The target is the bacterial ribosome assembly RNA-binding protein YhbY: MAMTALTGKQRRYLRGLGNELTPVVMIGRNGLSGTVLRTLADAFNNAELVKVKLQDGFDGVRYDVAEELAQNVSAQLVHVLGKTILLYRRHLEKPKIILP

The starting antibody Fv, numbered sequentially along its heavy (H:) and light (L:) chains: VH: QVQLVQSGAEVKKPGASVKVSCKGSGYTFTDYDMHWVRQAPGQRLEWIGERSPNAGVTYYNQKFKGRVTLTVDISASTAYMELSSLRSEDTAVYYCARDDDDESSNYYLDVWGQGTLVTVSS VL: DVVMTQSPLSLPVTPGEPASISCRSSQSLLERSGNIRLNWYLQKPGQSPQLLIYGASNRFSGVPDRFSGSGSGTDFTLKISRVEAEDVGVYYCMQDLSLPDTFGQGTKVEIK

Predicted structure:
């Protein structure tokens, strides 16, 4: 089934699943880079839910970078909490997360 | 109906700690982030921090870092704020408020507790 | 921290007349998406704060249409088209774009 915009119920479900995730992508002073985007894309090869951490040196707008990340890797933004960002991308061939 | 009910007023001496509780009812507790805000007499509202009940992520206003701890008891649908090393300037009403940023990707504090007066005096 | 500055700090009004409250932020509250991270709260005497306006201009559920918010970037206004007795209290603007969240000083609206 093709994915459309996440509903509120789906976002809350994904937030709960993200509880245990350790951030695997870090963004600091240099902001969004090709290296960051490659790391994020690689993370989605093996997971459908990925957590990003904004480090102390980050000086941009957290909501802007969250949307930019989502757009660049064709993921959907789930949640921004403090300096963490949760992203979801359904795996087309091997989906594991079943959305409510 | 959605409610946040806080513990009662406290009187503390300087150097002590206080733990304020905030029990949520009428909604799924783990679906919403919890914020804490205080108001000293005659002063503006001051944000203390936020905690996601299910994610364990907590963010503190740096003004309070080292003195404040935000925790939850999911089974009791209750959030807690503990403030240590109390000073007279910590005298304030302390509020919990839940955050609903679900459908618009904007969050706002839509439901507030009734407030808990904490008085710090020698 | 983003500094939020309200004016006036005290606003005596006659019932039935309009009221206007200004809020200015020390930096823009606008996201590239067009969203504005500015909220308005009312704290009635003896009560906890209640949400009136989110996203600078959106009325929260149940808020009467005599309340309206507007503004851009760093300058925001809350208007009450016809003040009623139940509108007395302290009005706060609040930003949640940049951590920590910060509030204005408050504007006390009272009947003269």

All structures here are computed, and each binding change reflects a model's assessment of the interface rather than a measurement.

What does H:Y107Q/L:R37F do, given that H:Y107 grazes target Y63 and L:R37 rests against it?

Result: It is predicted to be very harmful. The model cannot place this variant reliably, and the two mutations' effects cannot be separated.

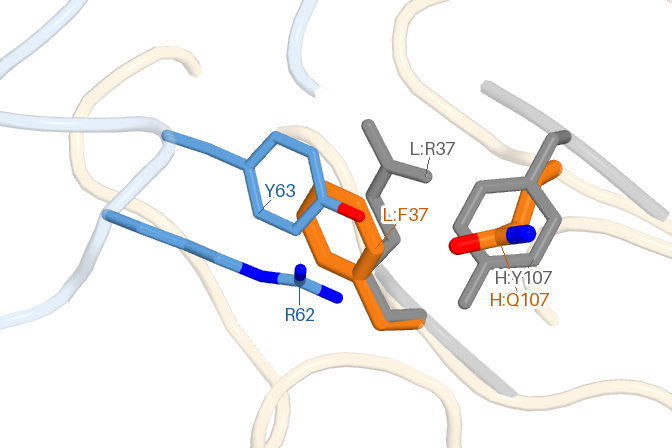
H:Y107Q/L:R37F is overlaid on the earlier pose near target R62 and Y63, with old side chains gray, new ones orange and target residues blue. Each close-up shows one of several predicted models, with close polar atoms joined by dashes; the description keeps to bonds found in a majority of the models.

H:D33 forms a salt bridge with target R15, hydrogen-bonds to H79 and touches L81, while L:R32 pairs with target D64 and E68. How does H:D33E/L:R32H fare?

Result: Computed binding goes down sharply, leaving no dependable pose. The longer acid, the loss of arginine's charge, or both could be responsible.

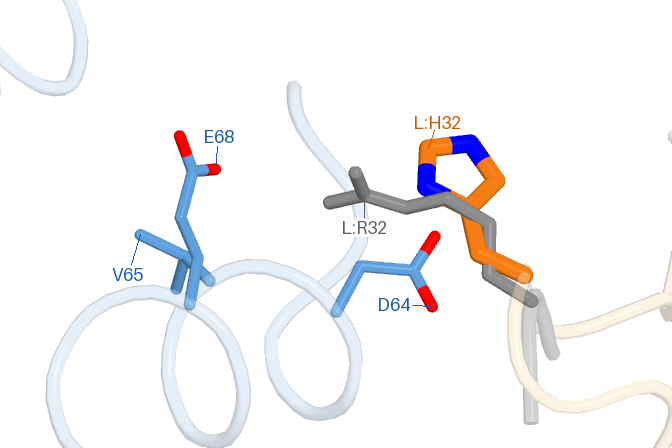
L:R32H is shown with target D64, V65 and E68.

What if L:L97Y replaces the leucine lying against target V61?

Result: This is predicted to impair binding. The pose is uncertain, so crowding by the larger ring is only a guess.

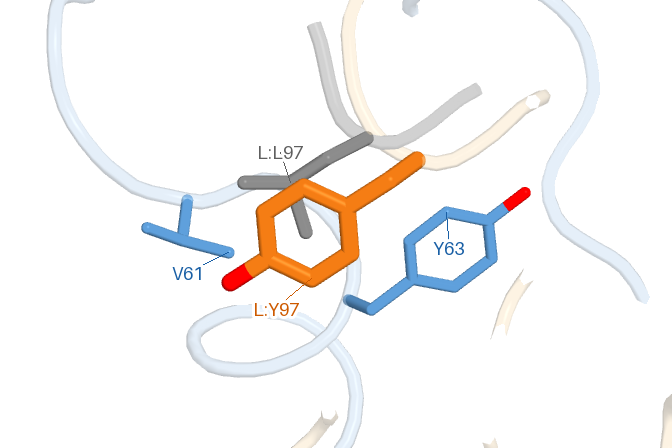
L:L97Y appears beside target V61 and Y63.

How does H:D33T affect the complex, given the aspartate's contacts with target R15, H79 and L81?

Result: It is predicted to destabilize the complex greatly, and no clear pose emerges. Together with the glutamate variant, this suggests that both aspartate's charge and its length matter.

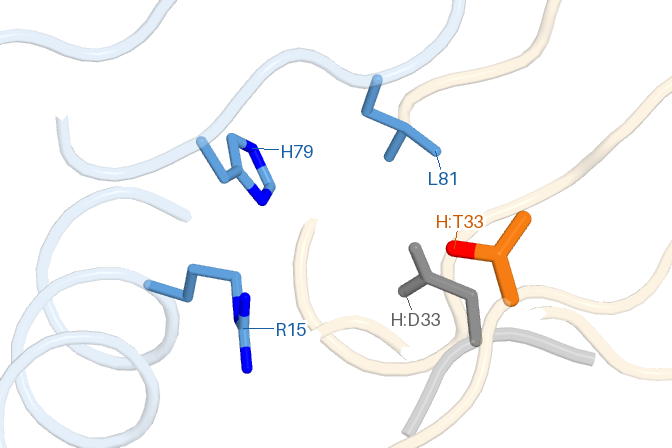
H:D33T is drawn with target R15, H79 and L81.

What does L:R37F do alone, replacing the arginine against target Y63?

Result: The variant is expected to be a much weaker binder, with no trustworthy pose. This mutation could account for the first variant's loss by itself.

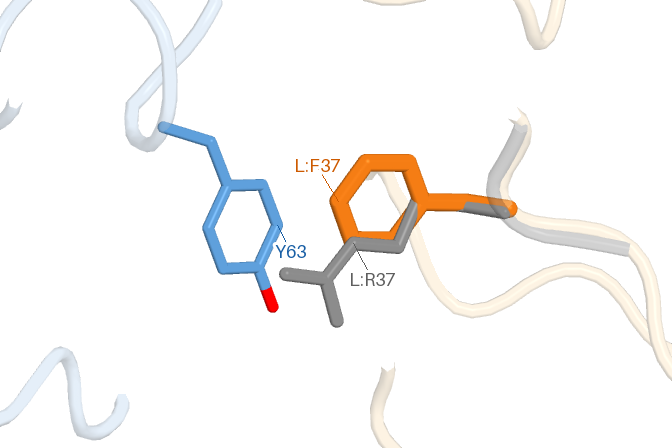
L:R37F is overlaid on the earlier pose beside target Y63.

What about L:R37I, which trades the same arginine at target Y63 for a branched hydrophobic residue?

Result: Computed binding again falls steeply, and placement is unreliable. Neither hydrophobic replacement serves, so arginine's reach or polar tip probably matters. The starting design remains the template, the best design so far and the basis for the next variant.

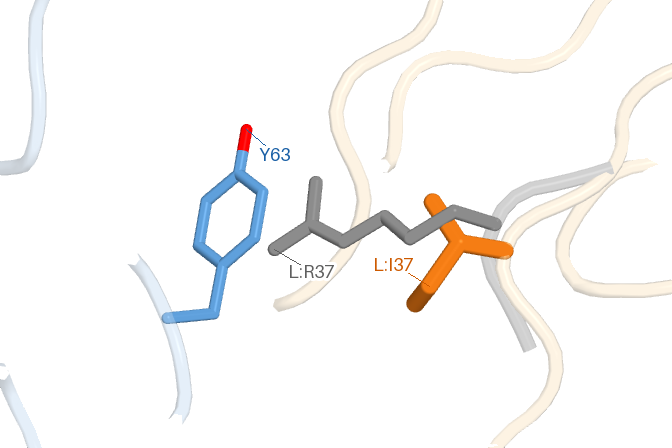
L:R37I is superimposed on the earlier pose near target Y63.

H:N54 lightly brushes target R15, G16 and N19, and H:S105 just reaches target R11. What follows from H:N54T/H:S105L?

Result: The pair is predicted to improve binding and enters the template. H:T54 hydrogen-bonds to target N19, while H:L105 lies against target R11 and L77. Elsewhere, H:Y32 and H:D100 gain polar contacts with target R12, and H:Y107 with target H79. Either mutation, or both, may supply the benefit.

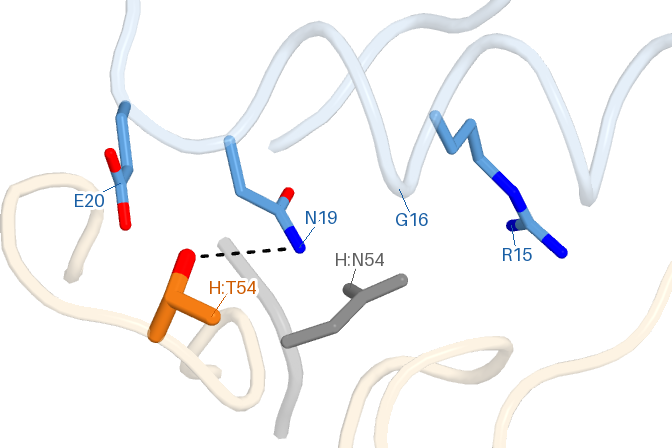
H:N54T is shown with target R15, G16, N19 and E20.

H:T54 bonds to target N19, while H:Y107 touches target Y63 and hydrogen-bonds to H79 and the V80 backbone. What does H:T54Y/H:Y107W do?

Result: It is predicted to be harmful. Both new rings touch the target, but the hydrogen bonds at both positions disappear. Those losses or the added bulk may explain the decline.

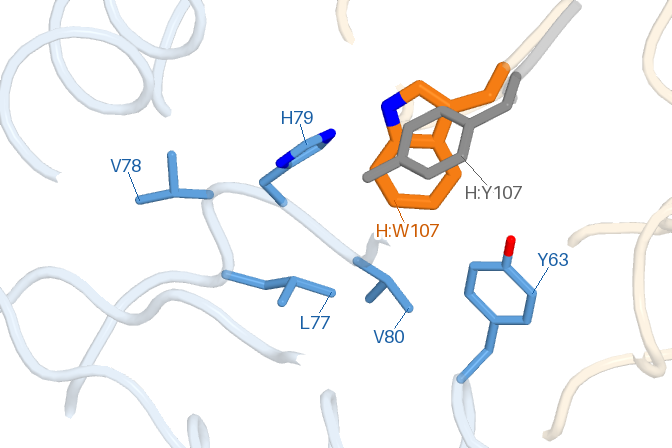
H:Y107W appears with target Y63, L77, V78, H79 and V80.

What happens when H:A55L enlarges an alanine that only skims target N19?

Result: Computed binding goes up, and the mutation joins the template. H:L55 settles against target G18 and makes a backbone hydrogen bond to target K51. These gains apparently outweigh the lost bond between H:T54 and target N19.

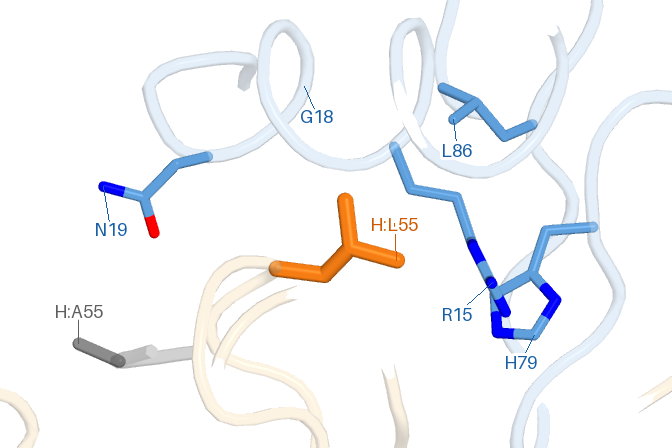
H:A55L is shown near target R15, G18, N19, H79 and L86, with the old binder overlaid on the new pose.

H:Y107 contacts target Y63, H79 and V80, and L:R32 forms salt bridges with target D64 and E68. How does H:Y107M/L:R32H compare?

Result: It is predicted to be harmless, and the template stays. H:M107 makes no lasting contact, L:H32 holds target D64 without salt bridges, and H:D101 loses its bridge to target R11. New contacts may compensate: H:L55 with target K51 and L86, and L:R37 with target Y63. Tolerance of histidine here hints that H:D33E drove the second variant's loss.

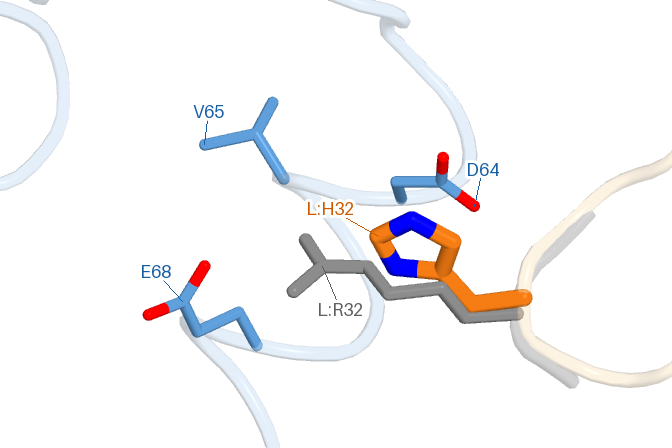
L:R32H is drawn beside target D64, V65 and E68.

What does H:T54G do by removing a side chain that now simply leans on target N19?

Result: It is predicted to stabilize the complex and is carried forward. H:G54 hydrogen-bonds through its backbone to both the backbone and side chain of target N19. H:S52, H:L55 and H:E103 gain contacts with target L81, L86 and G8, respectively. Glycine's flexibility probably lets the loop fit more closely.

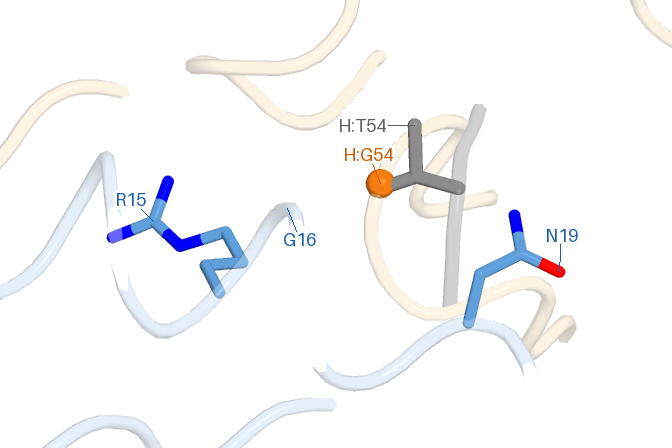
H:T54G is shown with target R15, G16 and N19.

H:V57 nestles against target L81 and T84. What is the effect of H:V57Y?

Result: It is predicted to impair binding severely. Tyrosine keeps both contacts and adds target G82, but H:E103 loses target T7 and G8. The ring may shift the binder, though these changes do not clearly explain so large a drop.

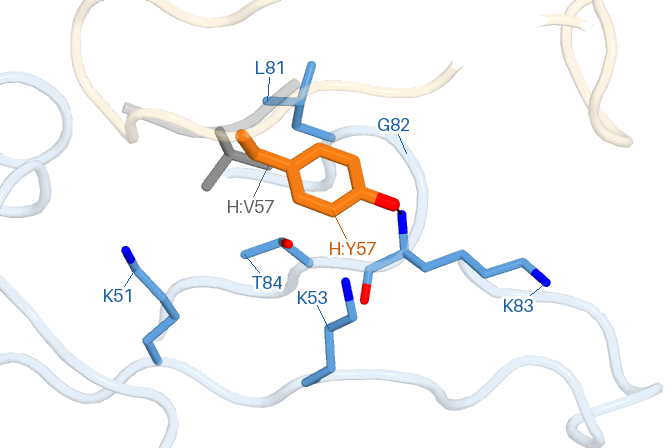
H:V57Y appears with target K51, K53, L81, G82, K83 and T84.

L:E31 touches target Y63 and lies near the like-charged target D64. What does L:E31L change?

Result: Computed binding is about the same, so the template stands. Leucine keeps the contact and removes the charge, but H:D101 loses its salt bridge to target R15. The repulsion may be minor, or the effects may cancel.

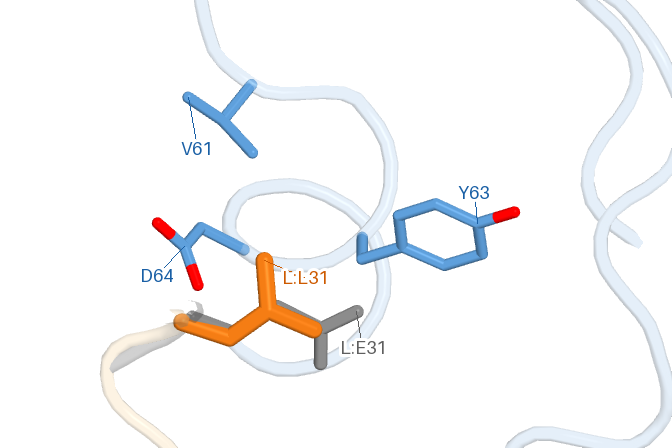
L:E31L is drawn with target V61, Y63 and D64.

What about L:R32Y, where arginine touches target D64, bonds to it through the backbone and pairs with target E68?

Result: It is predicted to be harmless and is not adopted. Tyrosine retains both contacts with target D64, as histidine does, suggesting that the salt bridge is dispensable.

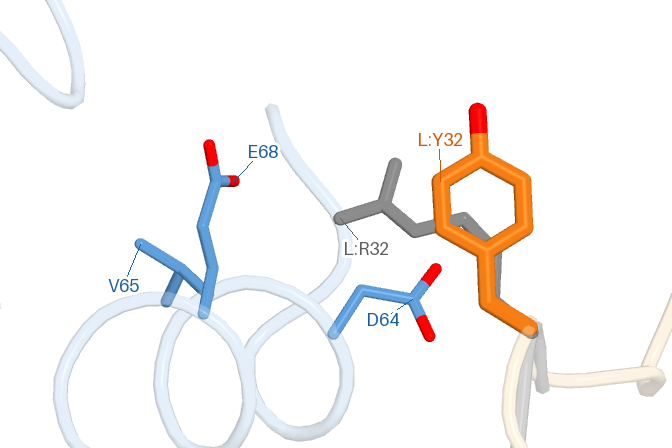
L:R32Y is shown beside target D64, V65 and E68.

H:T30 has no consistent partner, while the H:G54 backbone bonds to target N19. How does H:T30Y/H:G54Q fare?

Result: The variant is expected to be a weaker binder. Yet H:Y30 reaches target G16, and H:Q54 adds hydrogen bonds to target R12 and R15 while keeping one to N19. Losing glycine's flexibility may be costly, but neither mutation is tested alone.

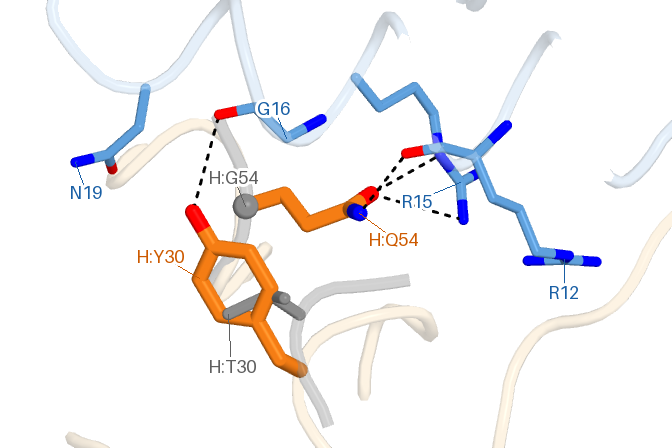
H:T30Y/H:G54Q appears with target R12, R15, G16 and N19.

What happens when H:Y32I replaces the ring resting on target R12?

Result: Computed binding is essentially unchanged, and the template is retained. Isoleucine only grazes target R12 and R15, so the ring's contact seems to contribute little.

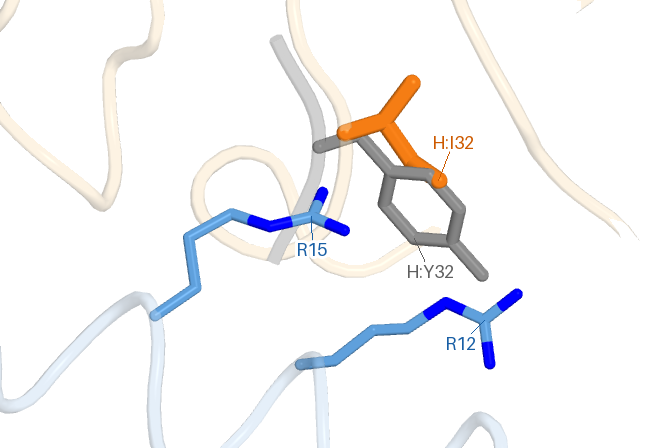
H:Y32I is drawn with target R12 and R15.

The best design carries H:N54G/H:A55L/H:S105L and is expected to be a much stronger binder than the start: VH: QVQLVQSGAEVKKPGASVKVSCKGSGYTFTDYDMHWVRQAPGQRLEWIGERSPGLGVTYYNQKFKGRVTLTVDISASTAYMELSSLRSEDTAVYYCARDDDDESLNYYLDVWGQGTLVTVSS VL: DVVMTQSPLSLPVTPGEPASISCRSSQSLLERSGNIRLNWYLQKPGQSPQLLIYGASNRFSGVPDRFSGSGSGTDFTLKISRVEAEDVGVYYCMQDLSLPDTFGQGTKVEIK

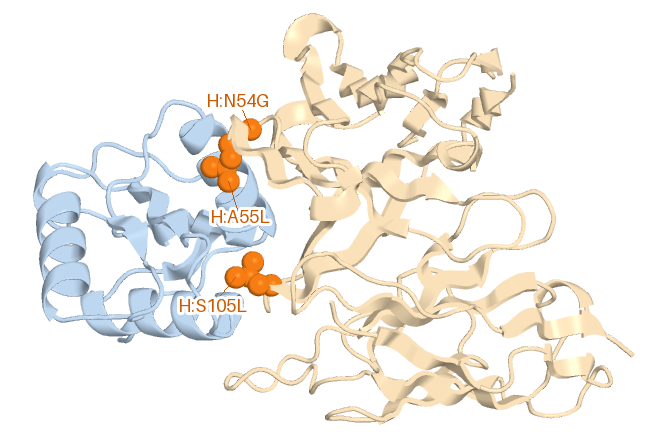
The whole final complex shows the target in pale blue and the binder in pale orange, with side chains that differ from the start as orange spheres.

Against YhbY, the predictions favor a binder with acidic H:D100 and H:D101 facing target R11, R12 and R15, aspartate at H:33 beside target H79 and L81, and arginine at L:37 against target Y63. They favor glycine at H:54 for backbone bonding to target N19, leucine at H:55 against target G18 and L86, and compact valine at H:57. Leucine at H:105 covers target R11 and L77, though its benefit appears only in a pair. H:E50, H:Y59, L:D96 and L:L99 supply further contacts around target R62 and G82 but are never varied.

L:31, L:32 and H:32 appear tolerant, and H:107 accepts methionine in one combination. The predictions argue against replacing H:D33, putting hydrophobic residues at L:37, or placing tyrosine at H:57 or L:97. Less certainly, they also disfavor large side chains at H:54, even ones that add contacts.